The starting design is an 85-residue minibinder set against RimM, a ribosome maturation factor, here from Entomoplasmataceae. The structures are computed, not measured, and so is the effect of each sequence change, which is inferred from how a prediction rates the interface.

Target sequence: MNLEKDLLSIGTIVNTFGTKGFVKVVLNKEIEVINELSTIKLLFVKNISKSLQPLQIEKVEFKNEILLLKFVDLNEINHVIKFKGLQIYSLTSDRVFKYKPMMTSYKVIYNEEIGKILEAFNNGAHDVIKISLNSQKAFWVPLVDVYFKKIDHEKQVIVLKNLEELK

Starting binder: DDDDDDDDRRIFAQLIRFLLRIIRRFRRSMKNGGLSEEERREFADLVLALLKMLIRNIRRALRRRGGHDDFDDDEDRRRRRRRRR

In silico complex, binder last:
């Protein structure tokens, strides 16, 4: 059903590269490479019908924040041009990529109020955010199940709850 | 060299672990509230694609070891030799 915990959106295939089946991938700004790229053997794309398609990786090169990928058995430009414009995903369990959200660009929602995130950090156990609601004095909120309903990374929105005790 | 064997082990492990995980999530989701018809279809398509990739890699690994299961290519070679006679 929900695969958001298993898959990490790492970037977009922006174009083919050469005639031998390579593609160029631009990594998302919020994605950090934390391990050796040569260990990548399986990535995924989501086509227009929203179905995930697994892609077996033959070669990976990384230069100047551009990832060059060669897929197994896809050896010509005609085989890969259909991937242009698609988002590409990594298994979270591979631990090659890490989603490092810039939470200060997120908005918070609490009881229909829309607020801002002024600061964010991870204390080793979980993320902690400093928020401002309706020009009230900013306060810190630990991002644990007691205090949030939902974190939507695509819309960059965090829906909060139970904040009255933190004020 | 031995890098091909390591690559086979990695892709097999990744495919099998992921398949088992998504099947468990599917069963859990069906028990806990069900899935829409679209979600079921998307899940089935993903499982099928992963299984096809796994089968392809098994066949490739067997061919690399001089596999008996590479009979389709061998049959084509034998047919070409028979025609030359």
């Amino acid at each position: 059903m929900n695969l958001e915990k298993d898959l990490l959106s790492i970037g977009t295939i922006v174009n083919t590269f050469g005639t031998k089946g390579f593609v160029k991938v631009v990594l998302n700004k919020e994605i950090e490479v934390i391990n050796e790229l040569s260990t990548i053997k399986l990535l995924f794309v989501k086509n227009i019908s929203k179905s995930l398609q697994p892609l077996q990786i033959e070669k990976v090169e990384f230069k100047n924040e551009i990832l060059l990928l060669k897929f197994v058995d896809l050896n010509e430009i005609n085989h890969v041009i259909k991937f242009k414009g698609l988002q590409i995903y990594s298994l979270t369990s591979d631990r090659v990529f890490k989603y490092k959200p810039m939470m200060t660009s997120y908005k918070v929602i609490y009881n229909e109020e829309i607020g801002k995130i002024l600061e964010a950090f991870n204390n080793g156990a979980h993320d902690v955010i400093k928020i401002s609601l309706n020009s009230q004095k900013a306060f810190w909120v630990p991002l644990v199940d007691v205090y949030f309903k939902k974190i939507d990374h695509e819309k960059q929105v965090i829906v909060l709850k139970n904040l009255e005790e933190l004020k | 060299d031995d890098d091909d064997d390591d690559d086979d082990r990695r892709i097999f492990a990744q495919l099998i672990r992921f398949l088992l995980r998504i099947i468990r999530r599917f069963r859990r989701s069906m028990k806990n509230g069900g899935l829409s018809e679209e979600e079921r279809r998307e899940f089935a398509d993903l499982v099928l694609a992963l299984l096809k990739m796994l089968i392809r890699n098994i066949r490739r690994a067997l061919r690399r070891r001089g596999g008996h299961d590479d009979f389709d290519d061998d049959e084509d070679r034998r047919r070409r030799r028979r025609r030359r006679r």

The binder lays two helices across the target's strands. On the first, I11, L15 and F18 cover a largely hydrophobic patch that includes target L42, F44 and L91, while R21 and R25 form salt bridges with target D6. On the second, L46, A49, L50 and M53 follow the target strand from L52 to Q56. Each variant is made from the running best and compared with it.

What does E39->W do in the second helix? The prediction is about level, so the starting design stays. The glutamate only grazes target M1, whereas the tryptophan rests against it, and the binder picks up backbone hydrogen bonds elsewhere. M1 is the very start of the target chain and may be too mobile to reward a larger partner.

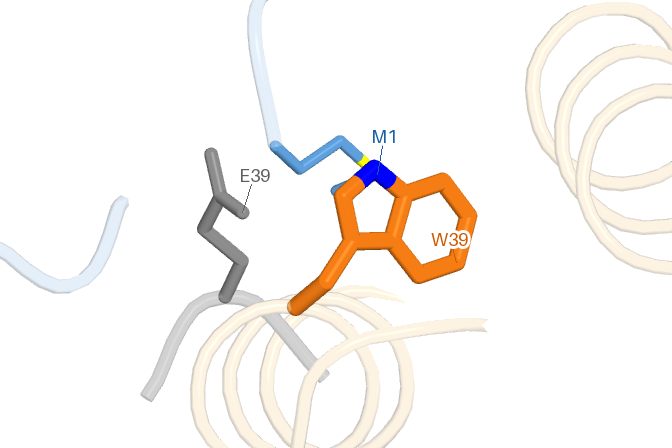
E39->W beside target M1, with the old side chain in gray, the new one in orange and target residues in blue. Only one of the repeated predictions is pictured each time, with dashes for its possible hydrogen bonds; the text goes by what most predictions agree on, which may be fewer bonds.

How do three aromatics fare in I11->W/I22->Y/L35->W? This is a much poorer predicted binder, and it is dropped. W11 adds target L42 to the isoleucine's contacts with K41 and Q56, and Y22 settles against target M1 and L3, but W35 keeps little of the leucine's contact with M1. Binder L15 also loses target L42, and binder D7 its salt bridge with target K41. The rings may displace neighbors that already fit, though no single change can be blamed.

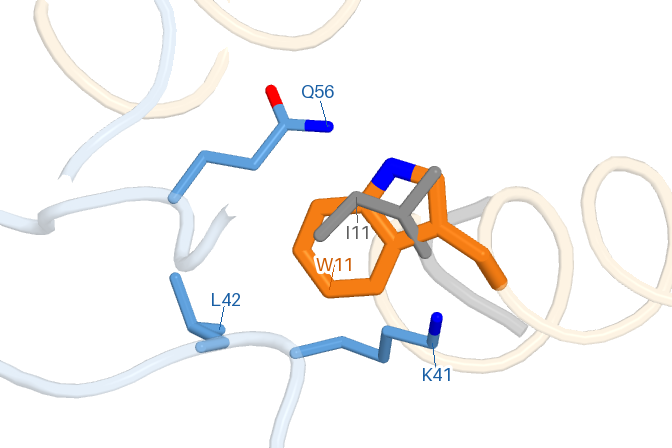
I11->W with target K41, L42 and Q56.

What comes of Q14->R/F18->T/F43->M? Computed binding goes down, and the changes are left behind. R14 turns the glutamine's hydrogen bond with target D94 into a salt bridge, and M43 moves into contact with target M1. T18 still reaches target L91 and now touches L42, but loses the phenylalanine's contact with F44. Giving up that aromatic pairing for a small polar side chain is a plausible cost, although it is not tested alone.

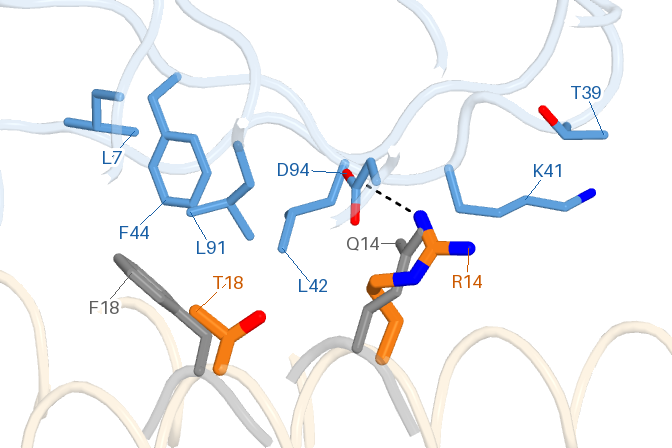
Q14->R and F18->T with target L7, T39, K41, L42, F44, L91 and D94.

What happens with L46->Y alone? It brings a large predicted loss and is discarded. The leucine lies against target L52, while the tyrosine variant cannot be placed reliably on the target at all. There are no new contacts to read, but a rigid ring with a polar tip may well be too much for this hydrophobic spot.

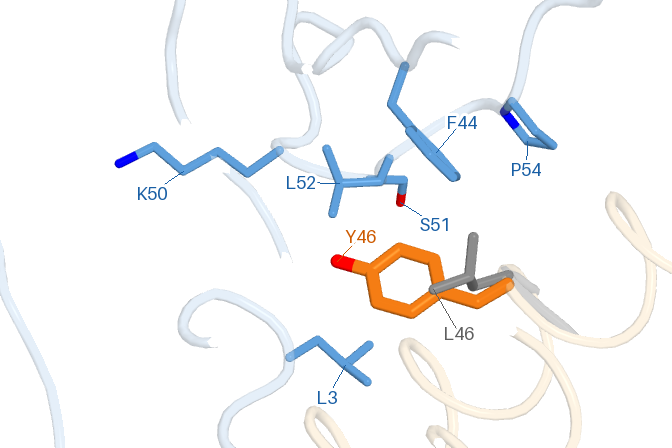
L46->Y with target L3, F44, K50, S51, L52 and P54.

And reversing a charge with E42->R? The variant comes out ahead in the prediction and becomes the running best. Where the glutamate just brushes target K50 and S51, the arginine lies along both and hydrogen bonds to the backbone of target S49. Binder L46 also gains contact with target F44. Simple charge attraction is an unlikely reason, since K50 is itself positive. A side chain that can rest along this edge and donate hydrogen bonds seems to suit it better.

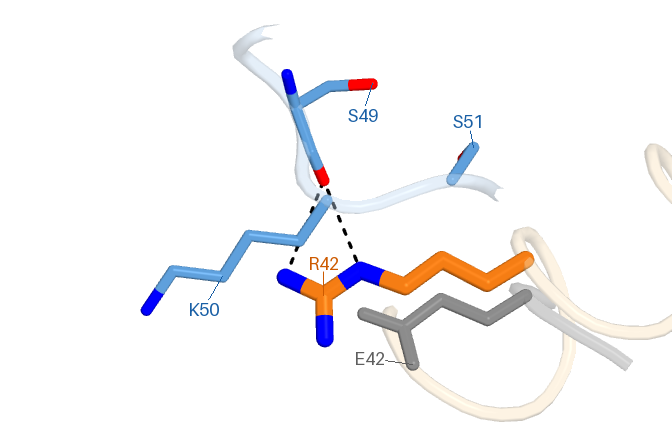
E42->R with target S49, K50 and S51.

Where does L48->Q/A49->G/M53->L lead? It outperforms the running best in silico, and all three changes are carried forward with R42. Position 48 has no lasting target contact as either residue. G49 mostly gives up the alanine's contact with target P54, and L53 keeps target P54 and L55 while dropping the methionine's reach to L42 and Q56. Binder D45 now meets target S51. Smaller side chains might let the helix sit closer to the strand, but the contacts do not clearly explain the gain, and the credit belongs to the set.

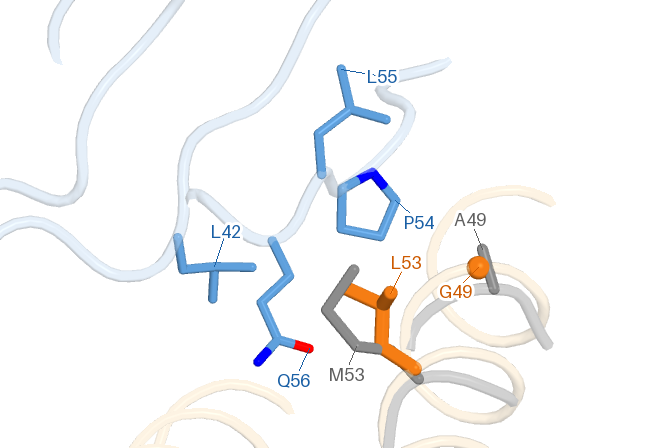
M53->L and A49->G with target L42, P54, L55 and Q56.

What is the effect of I22->V/D70->P/F71->N? Computed binding hardly moves, and the running best stands. V22 sits against target M1, which the isoleucine only skims, and positions 70 and 71 lie in a loop with no regular target contact. Binder F26 and E39 lose their contacts with M1 at no evident net cost, another sign that the target's first residue is a forgiving partner.

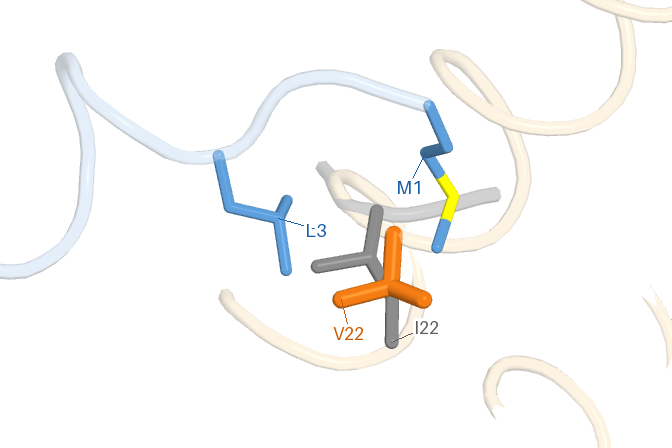
I22->V with target M1 and L3.

How does F18->Y/R60->K/D74->E compare? It is a draw in the prediction and is not kept. Y18 preserves the contacts with target F44 and L91, trades L7 for D6, and hydrogen bonds to the backbone of target L3. K60 loses the arginine's salt bridge with target D73, and position 74 stays off the interface. Gains and losses could be canceling, but a second kind of aromatic ring appears acceptable at 18.

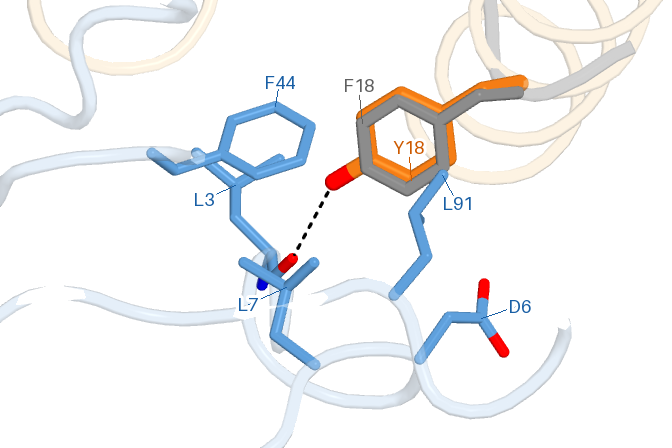
F18->Y with target L3, D6, L7, F44 and L91.

What about R56->I? Predicted binding is essentially unchanged, so the arginine stays. Both side chains have only a glancing contact with target D73. The salt bridge from binder R60 to that aspartate disappears again, which suggests that this pair contributes little, perhaps because water competes well for exposed charges.

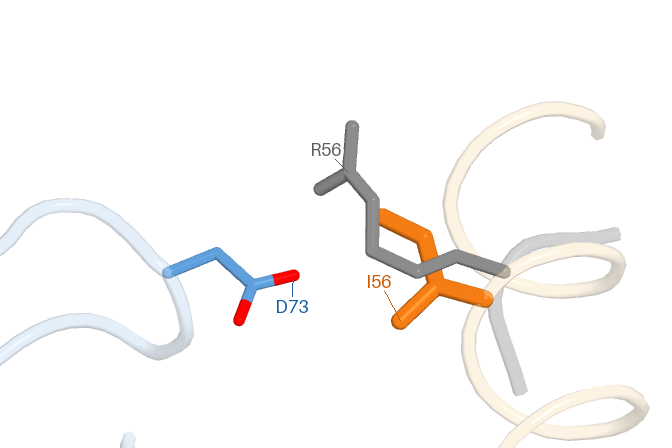
R56->I with target D73.

What does R42->Q show? The two designs perform alike in silico, and R42 is retained. Glutamine lies against target K50 and S51 just as arginine does, so a positive charge seems unnecessary here. Both can donate hydrogen bonds and neither is acidic, which may be what separates them from the original glutamate.

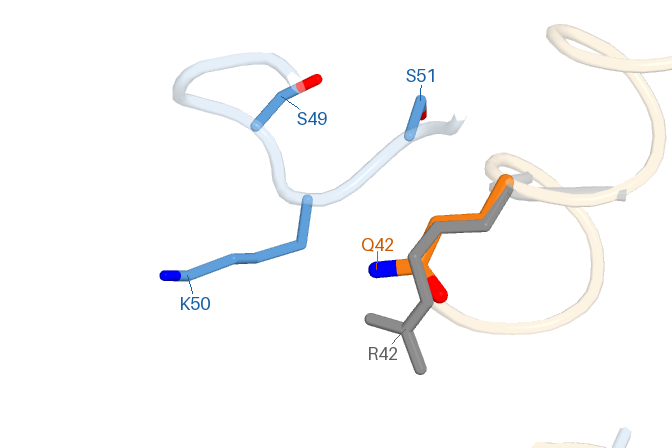
R42->Q with target S49, K50 and S51.

How does Q14->D/L46->V/L53->F turn out? It falls far behind in the prediction and is set aside. With no trustworthy complex, only the old contacts can guide us: Q14 touches target L91 and hydrogen bonds to D94, L46 meets target F44 and L52, and L53 meets target P54 and L55. Aspartate could repel D94, valine could be too short and phenylalanine too bulky. Any or all of these may be responsible.

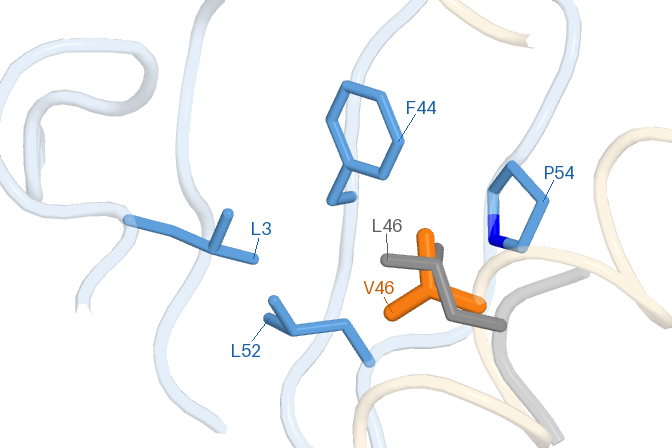
L46->V with target L3, F44, L52 and P54, the variant laid onto the earlier design's pose.

What does F71->N do by itself? There is no appreciable predicted gain or loss, and it is not adopted. Neither side chain stays in contact with the target, so even swapping an aromatic ring for a small amide has little to act on.

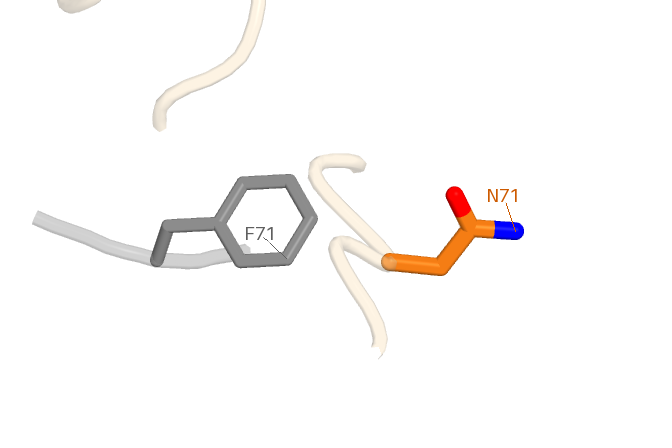
F71->N, with the old binder laid onto the new pose and no target residue close enough to draw.

And S29->A in the first helix? Computed binding holds steady, leaving the serine in place. Alanine suits helices and makes a firmer contact with target M1, but as with W39, added contact there brings no visible benefit.

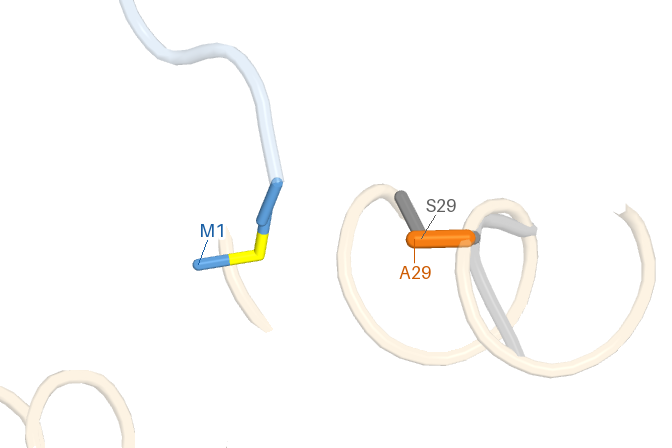
S29->A with target M1.

What follows from D73->T in the binder's third helix? The variant ties with the running best in the prediction and is not taken up. The position makes no consistent target contact before or after, so removing its charge appears to be immaterial.

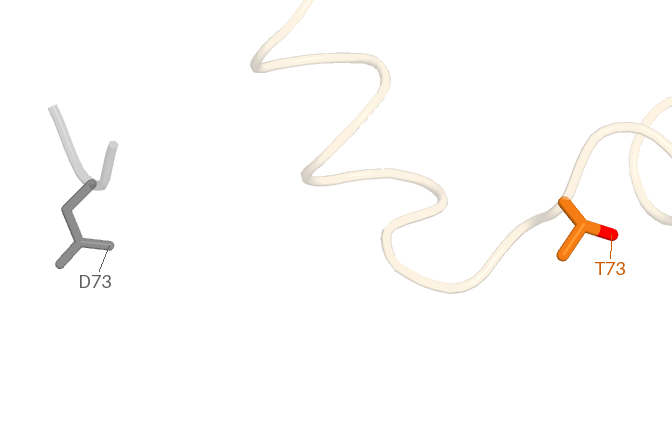
Binder D73->T, with the old binder laid onto the new pose and no target residue close enough to draw.

What is the result of Q14->V/L35->F/L50->D? Computed binding goes down sharply, and the running best is unchanged. The variant has no dependable placement on the target. Valine cannot make the glutamine's hydrogen bond to target D94, phenylalanine adds bulk where L35 meets target M1, and aspartate puts a charge where L50 covers target P54. Burying that charge would be costly, but the three effects cannot be separated.

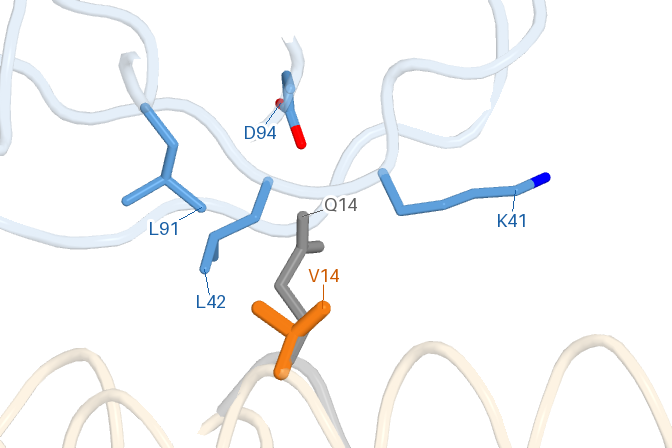
Q14->V with target K41, L42, L91 and D94, the variant laid onto the earlier design's pose.

The best design overall carries E42->R/L48->Q/A49->G/M53->L. It is a far better predicted binder than the start, and its interface is modelled with confidence.

Final binder: DDDDDDDDRRIFAQLIRFLLRIIRRFRRSMKNGGLSEEERRRFADLVQGLLKLLIRNIRRALRRRGGHDDFDDDEDRRRRRRRRR

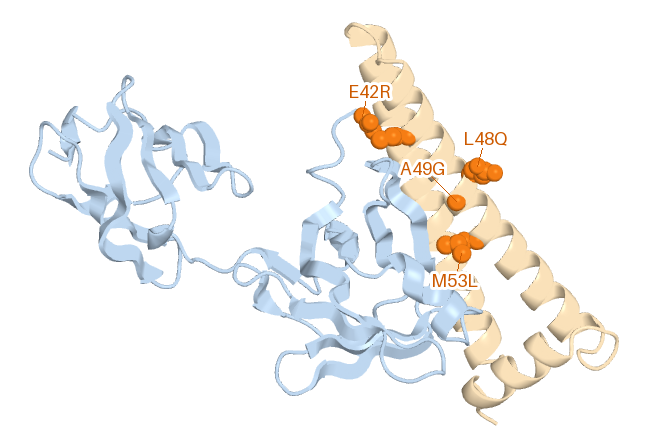
The whole final complex, with the target in pale blue, the binder in pale orange and side chains that differ from the start as orange spheres.

For this target, the predictions favor a hydrophobic center of well-fitting side chains. On the binder's first helix, that means I11 against target K41 and Q56, L15 against target L42, and an aromatic at 18 against target F44 and L91. On the second, it means leucines at 46, 50 and 53 covering target F44, L52, P54 and L55. The evidence is most direct at 46, where tyrosine alone causes a large predicted loss. L53 is favored as part of a set with Q48 and G49.

Around that center, the predictions favor arginine or glutamine over glutamate at 42, facing target K50 and S51. The best design also keeps hydrogen bonds from Q14 to target D94 and from N57 to target Q56, along with salt bridges from R21 and R25 to target D6. Every variant that replaces Q14 underperforms in silico, though always in company with other changes.

The combinations to avoid, by these predictions, are those that crowd the interface with new rings, shrink its hydrophobic side chains at 18 or 46, or put aspartate against target P54 or D94. Extra contact with target M1 and changes around binder positions 70 to 74 offer little computed return, and the salt bridge to target D73 looks dispensable.